The target is a PepSY domain-containing protein from Elstera, possibly a single domain of it: MLRFASAALALTLIAGGASAATLCKPAATPVSEDSVREMLTGKGYKDLKFGKDDGCMEAKGHNAAGKRVEIYIDPANGQIVKVKGE

The starting binder is a nanobody (VHH): QVQLVETGGGLVQAGGSLRLSCAASGRTFSALAMAWFRQAPGTEREFVALISFLGRTTYADSVKGRFVISRDNDKNMAYLQMNSLKSEDTAIYYCGANDYVVYDRAGNLEQYQYWGQGTQVTVSS

Modelled complex:
Amino acid sequence: MLRFASAALALTLIAGGASAATLCKPAATPVSEDSVREMLTGKGYKDLKFGKDDGCMEAKGHNAAGKRVEIYIDPANGQIVKVKGE
Amino acid sequence: QVQLVETGGGLVQAGGSLRLSCAASGRTFSALAMAWFRQAPGTEREFVALISFLGRTTYADSVKGRFVISRDNDKNMAYLQMNSLKSEDTAIYYCGANDYVVYDRAGNLEQYQYWGQGTQVTVSS
């Protein structure tokens, strides 16, 4: 994936300010929490609790090694866009 | 690495039945979502059915009620039972898999990391 054709994404994200730009965009028909939980479970994540953050679906839990993680999922397609704690 | 091999294709009369098998080799079959796609000449590969690693199934509208996807985790096999076959079902059938398939988007080819080489199904009238 070409991450820096995404300079336009970085230009639309305002770090630390009033957030008119977020990591994820809202989806009119977001992927379901159940489908994302099932996908993340297949990847080895466990103890998942879901919320929303930065426009994304957020899953907090543990990876297979038992480390705490926060997983950010694009609600439009279910792709993982960021993982904190791994 | 996961390798997928489809078998069970062939020539069948309209109204008949056929069962496709997808043998997976690798250490993580029980964690994989398994899917069938198909491709007729001159068309894009299209979604047929998905079975998640937990056994949830999703079907394309064109095959609902006629096709049944299943899995046998002890044998590392996924199956597609195809009943009431029509000439429109003629295609190469591909088994696809990945450990992170979001079933709400089962038709997204980009979700599938592993693919078999395909097996031909030909439905004659």

The site combines a helical stretch of the target, from D34 to K43, with two loop segments, T29 to S32 and P75 to I80. Numbering is sequential along each chain and follows no antibody scheme. In the starting complex, binder CDR2 residues S52, F53, L54 and R56 gather around target E38. In CDR3, Y100, V102 and Y103 lie against the helix, while D104 and R105 form hydrogen bonds reaching into the loops.

All structures, and all gains, losses and neutral effects described here, are computed estimates and have not been measured. Mutations are always in the binder. Each mutant is built on and compared with the reference, the best design up to that point.

The CDR3 pair D99E and Y100Q is predicted to be helpful. Y100 rests on target M39 and K43, whereas the slimmer, more flexible glutamine reaches target I80. Position 99 remains acidic and only grazes target K43. Binder F53, L54 and V102 also pick up contacts with target M39, T41 and V36 respectively, although V102 leaves target V31. The gain may reflect a better fit along the helix, and this mutant becomes the reference.

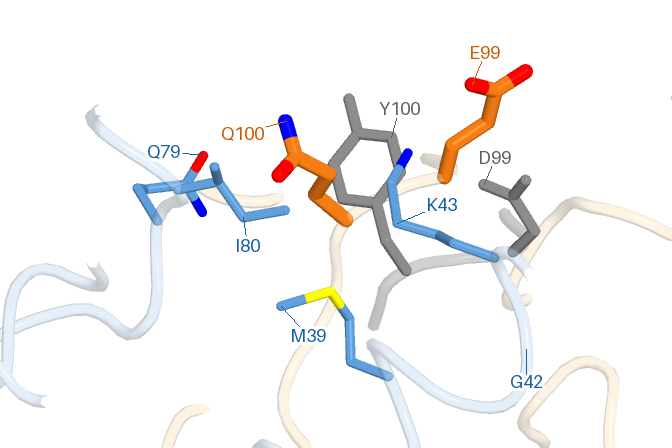
Y100Q and D99E near target M39, K43 and I80, with old side chains gray, new ones orange and target residues blue. Each close-up shows one of several predicted models, with close polar atoms joined by dashes; only those that persist from model to model count as bonds in the text.

Q100I, D104V and R105L together are far inferior by the score, and the complex cannot be modelled with confidence. In the reference, D104 hydrogen-bonds to target S32 and S35, and R105 to the backbone of target T29 and A76. Aliphatic side chains cannot form such bonds, which plausibly explains the loss, though Q100I may contribute.

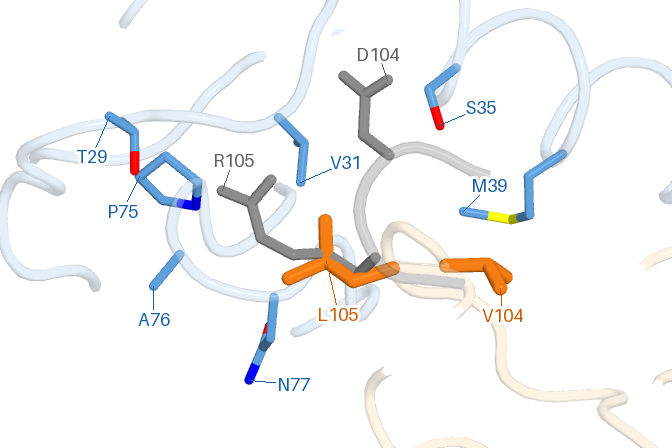
D104V and R105L overlaid on the reference pose, near target T29, V31, S35 and A76.

Combining R56N, Y103T and D104Y is predicted to be very harmful, with no reliable binding mode. The mutations remove the charge that pairs R56 with target E38, the ring that covers target D34, S35 and E38, and the small carboxylate beside target S32. Any of these losses could be responsible.

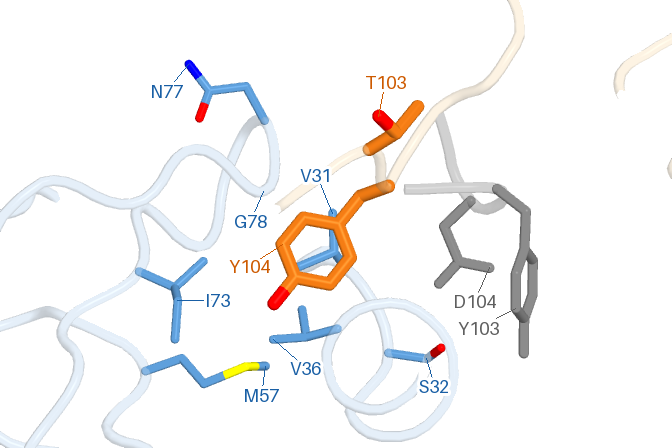
D104Y and Y103T overlaid on the reference pose, near target V31, S32, V36 and N77.

The mutant with S52T, F53Y and V102Y is inferior by the score. Locally it looks favorable: T52 gains a hydrogen bond to target E38, Y53 keeps the contacts of F53, and Y102 adds target V31 and a hydrogen bond to the G78 backbone. However, binder Q100 loses target I80, and D104 no longer packs against target V31 and S35. The larger ring at 102 may displace its CDR3 neighbors.

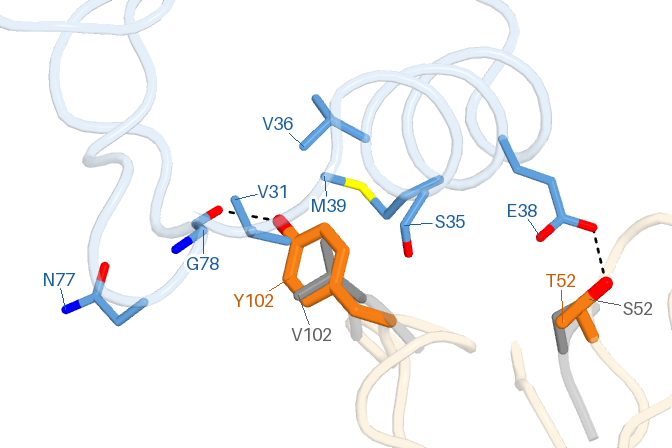
V102Y and S52T near target V31, E38, M39 and G78.

M34I, S52Y and L54N are predicted to be helpful as a set. Y52 lies against target E38, which the serine only brushes, while N54 gives up the leucine's contact with target T41. Binder F53 shifts from target M39 to T41, Q100 adds M39, and E99 forms a salt bridge with K43. Binder position 34, in CDR1, has no persistent target contact before or after, so any effect there is presumably indirect. All three mutations enter the reference.

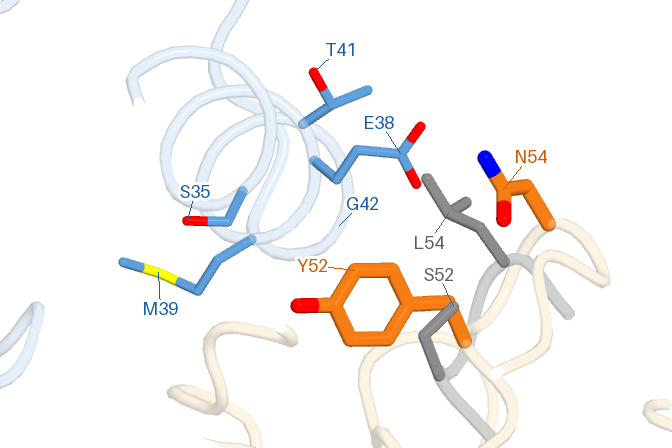
L54N and S52Y near target E38, M39 and T41.

By the score, N54L with R56K and Q111N is far inferior. K56 still touches target E38 but lacks the arginine's salt bridge, perhaps because a single amine offers fewer bonding geometries than a guanidinium group. L54 and the CDR3 residue N111 make only marginal contacts. Binder F53 loses target T41, and a new hydrogen bond from Q100 to the target I80 backbone does not compensate.

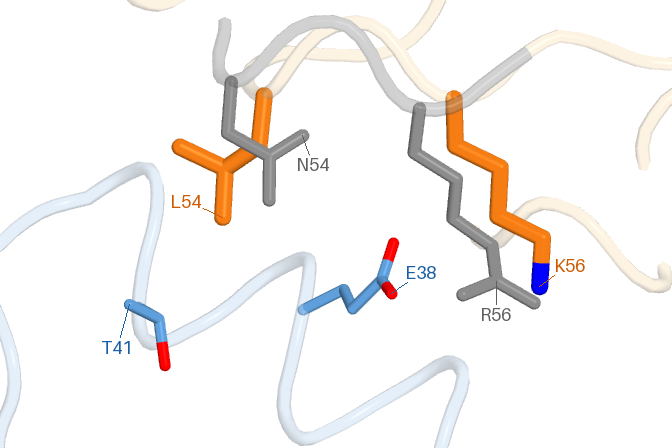
R56K and N54L near target E38 and T41.

Y52K, N54H and D104Q are jointly predicted to be very harmful, leaving the binder's placement uncertain. Lysine could in principle pair with target E38, but it replaces a ring already resting there. Glutamine at 104 is neutral and longer than aspartate, and may fit poorly between target S32 and S35.

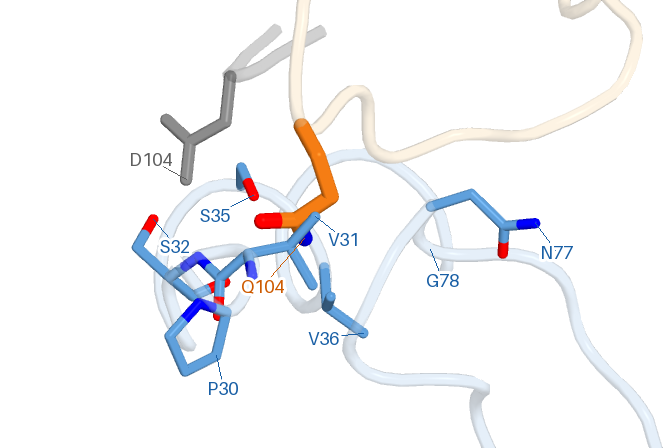
D104Q overlaid on the reference pose, near target V31, S32 and S35.

The double mutant Y52P and R105K is far inferior by the score and has no dependable pose. R105 spans the backbones of target T29 and A76 while lying on V31, an arrangement that lysine may be unable to copy despite its charge. Proline removes the tyrosine's contact with target E38 and could also distort CDR2.

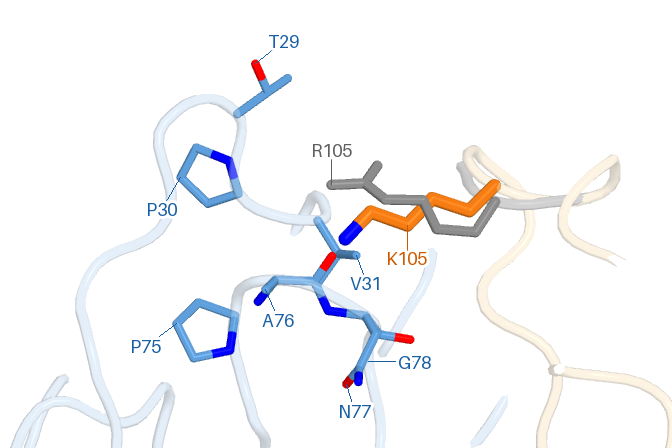
R105K overlaid on the reference pose, near target T29, V31 and A76.

A large harmful effect is predicted for E99K, Y103A and D104N, and no well-defined complex emerges. K99 would put a positive charge beside target K43, where glutamate makes a salt bridge. Alanine removes the ring on the target helix, and asparagine exchanges one of the aspartate's hydrogen-bond acceptors for a donor. These effects cannot be separated.

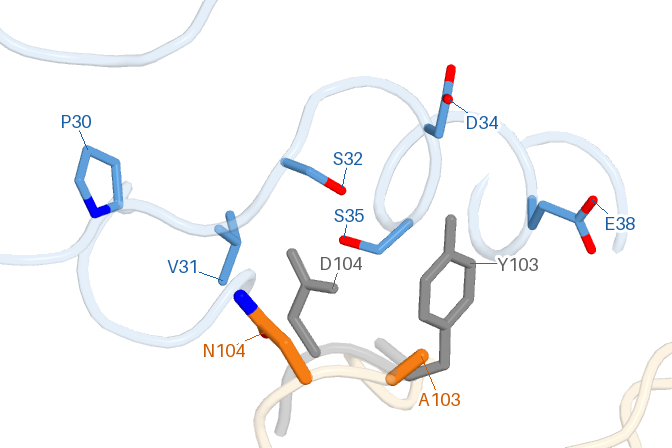
D104N and Y103A overlaid on the reference pose, near target S32, D34, S35 and E38.

F53M with Q111N is inferior by the score. The phenylalanine covers target T41 and G42, whereas methionine sits farther along the helix, on G42 and K43. The salt bridge between binder E99 and target K43 disappears, although binder Y52, N54 and Q100 each gain a contact. Position 111 only skims target N77 in either form, so the contacts do not clearly assign the loss to one mutation.

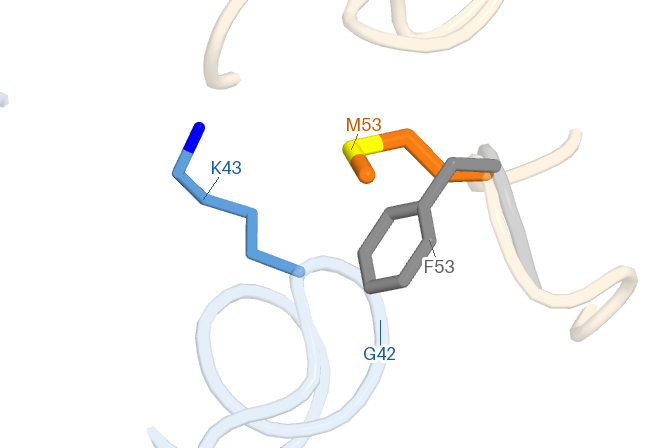
F53M near target G42 and K43, with the earlier binder overlaid on the new pose.

N54L and Q111N are predicted to be harmful together. L54 settles on target G42, N111 bonds to the target N77 backbone, and binder Q100 gains hydrogen bonds to target Q79 and I80. Against this, binder F53 moves from target T41 to K43, and E99 loses its salt bridge. This mutant differs from the earlier N54L, R56K and Q111N mutant only in keeping R56. Its smaller loss suggests that arginine suits target E38 better than lysine does.

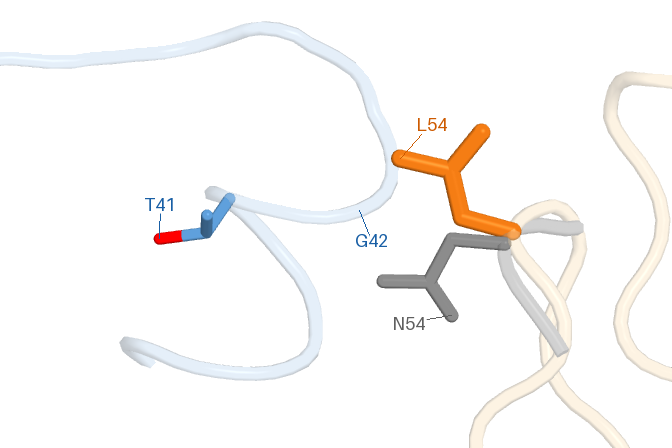
N54L near target T41 and G42, with the earlier binder overlaid on the new pose.

The score places F53W with Q100Y far below the reference, and the pose is unresolved. Both mutations add bulk, one over target T41 and G42 and the other between target M39 and I80. Crowding is possible, but the starting design accommodates Y100, so tyrosine there is unlikely to be the whole explanation.

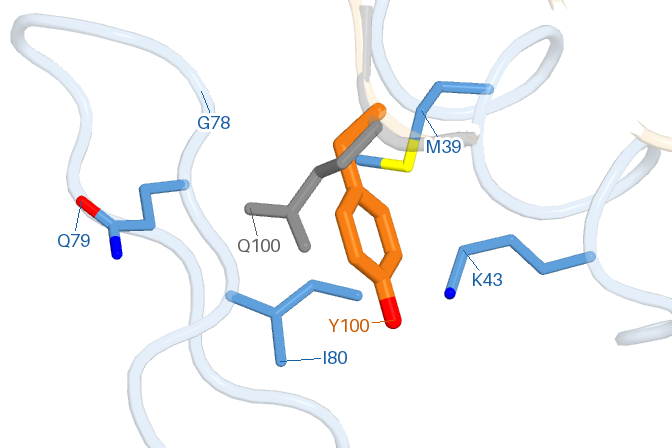
Q100Y overlaid on the reference pose, near target M39, K43 and I80.

V101T, V102Y and R105L are predicted to be very harmful, and the model finds no trustworthy docking. V101 has little contact to lose, while V102 fits against target S35, V36, M39 and G78. An earlier mutant retains a pose with Y102, which casts suspicion on the loss of the hydrogen bonds from R105, without proving it.

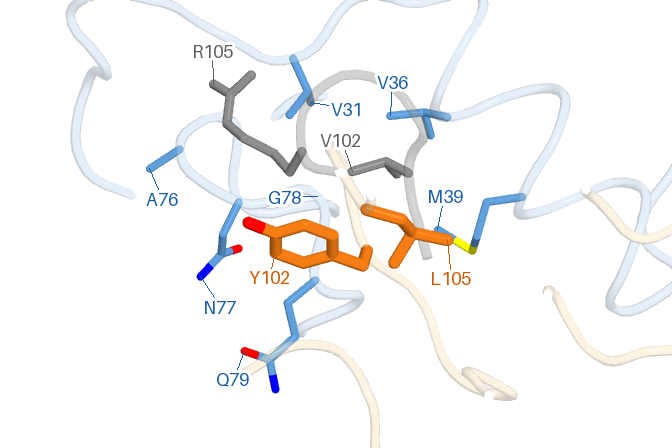
V102Y and R105L overlaid on the reference pose, near target V31, V36, M39 and A76.

A31T in CDR1, paired with D104L, is far inferior by the score and yields no credible complex. Binder A31 only grazes target G42. The likelier cause is D104L, since leucine has roughly the shape of aspartate but cannot accept hydrogen bonds from target S32 and S35.

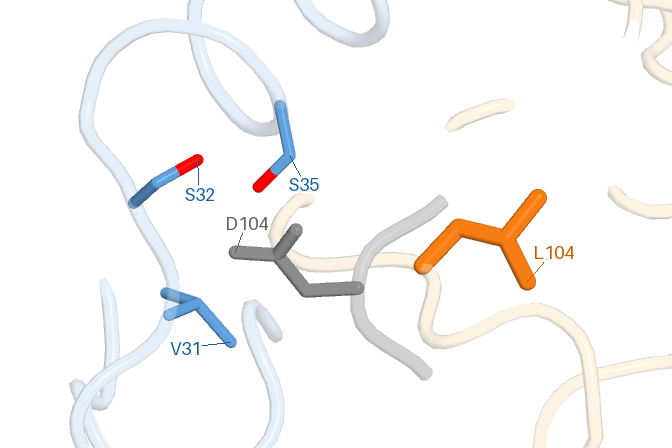
D104L overlaid on the reference pose, near target V31, S32 and S35.

For F53Y, R56F and E99D, the prediction is strongly harmful, with the binder's position left in doubt. Phenylalanine cannot pair with the charge of target E38, and the shorter aspartate may not reach target K43. Both Y53 and D99 occur in earlier designs that do dock, making R56F the leading suspect.

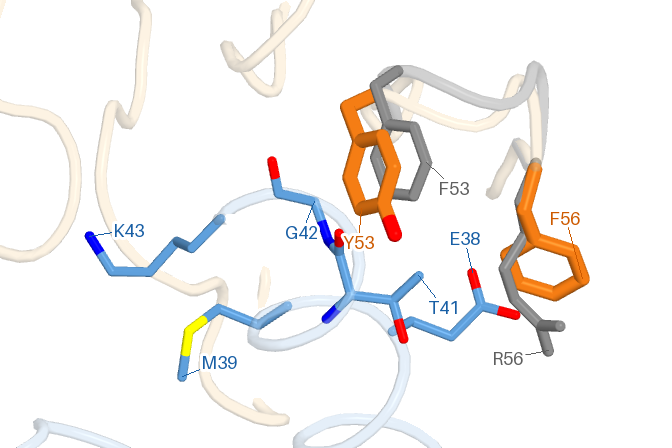
F53Y and R56F overlaid on the reference pose, near target E38, T41 and G42.

The triple asparagine mutant F53N, Q100N and D104N is far inferior by the score, and no convincing pose is found. It removes the hydrophobic cover over target T41 and G42, shortens the side chain that reaches target M39 and I80, and neutralizes the carboxylate at target S32 and S35. Each could weaken the predicted binding.

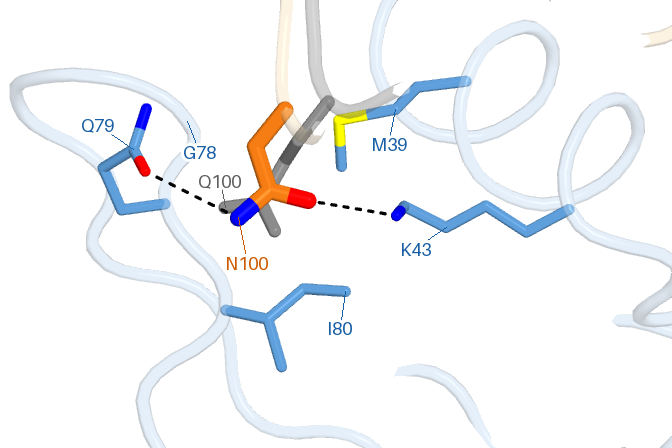
Q100N near target M39, K43 and I80.

R56P and D104P are predicted to be very harmful, and the interface cannot be assigned reliably. Proline can replace neither the salt bridge to target E38 nor the hydrogen bonds to target S32 and S35. It also lacks a backbone NH and may reshape both binder loops.

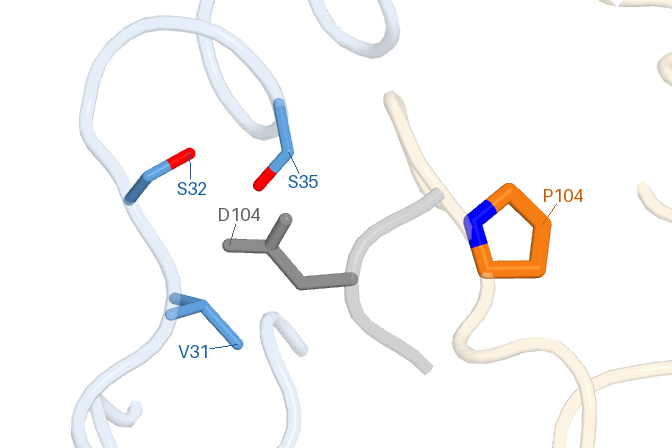
D104P overlaid on the reference pose, near target V31, S32 and S35.

The CDR2 combination Y52S, F53M and N54L is superior by the score. The restored S52 hydrogen-bonds to target E38, M53 lies on target M39 and G42, and the restored L54 spans target E38, T41 and G42, where asparagine makes almost no contact. Binder R56 and E99 both lose their salt bridges, so better packing appears to outweigh them. F53M and N54L each appear earlier in inferior mutants carrying Y52 and N111, which suggests that their value depends on the other residues present. This mutant becomes the reference.

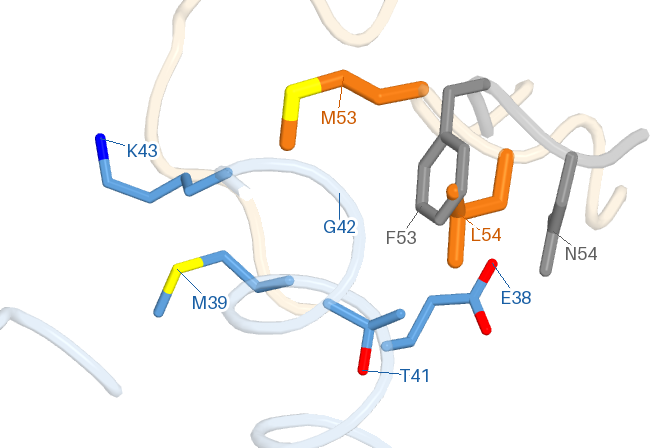
F53M and N54L near target E38, M39, T41 and G42.

E99Y with Y103G is predicted to be very harmful and gives no reliable pose. E99 now only brushes target M39 and K43, whereas Y103 covers target D34, S35 and E38 and makes a backbone hydrogen bond to S35. Removing that ring and loosening the loop with glycine is the more probable cause, although Y99 could add crowding.

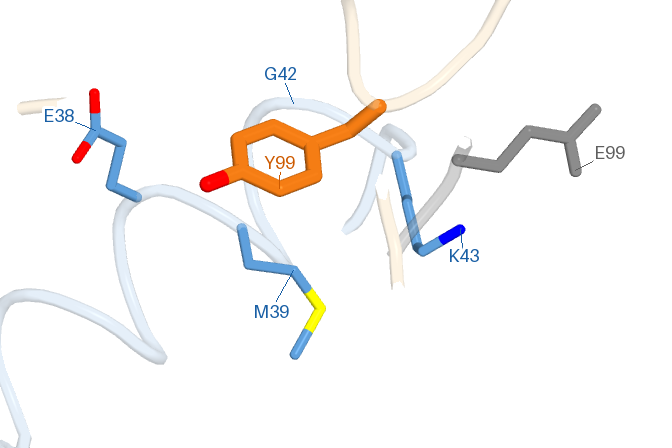
E99Y near target E38, M39, G42 and K43.

The best design overall is the Y52S, F53M and N54L mutant, which differs from the starting nanobody by M34I, F53M, D99E and Y100Q. It is far superior to the start by the score, and its interface is predicted with confidence.

Its sequence is: QVQLVETGGGLVQAGGSLRLSCAASGRTFSALAIAWFRQAPGTEREFVALISMLGRTTYADSVKGRFVISRDNDKNMAYLQMNSLKSEDTAIYYCGANEQVVYDRAGNLEQYQYWGQGTQVTVSS

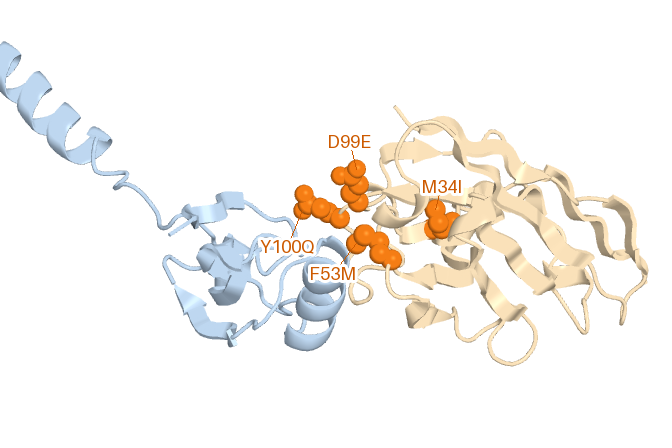
The final complex, with the target pale blue, the binder pale orange and side chains that differ from the start as orange spheres.

For this target, the predictions favor a CDR3 that keeps residues 102 to 105 intact. Binder V102 supplies a compact hydrophobic group against target V36, M39 and G78, and Y103 lays a ring over target D34, S35 and E38. Binder D104 provides a short carboxylate at target S32 and S35, and R105 bridges the backbones of target T29 and A76. Every mutant altering 103, 104 or 105 loses a reliable pose, although none tests such a mutation alone. At binder position 100, glutamine is favored, reaching target M39, K43 and I80.

In CDR2, the predictions favor a small hydrogen-bonding serine at 52 and arginine at 56, both beside target E38, with flexible hydrophobic M53 and L54 covering the helix through target G42. Salt bridges to target E38 and K43 appear dispensable when this packing is good. The changes to avoid, on the same computed evidence, are replacing D104, R105 or R56, even with similar residues, shrinking Y103, enlarging V102 and placing proline in the contact loops.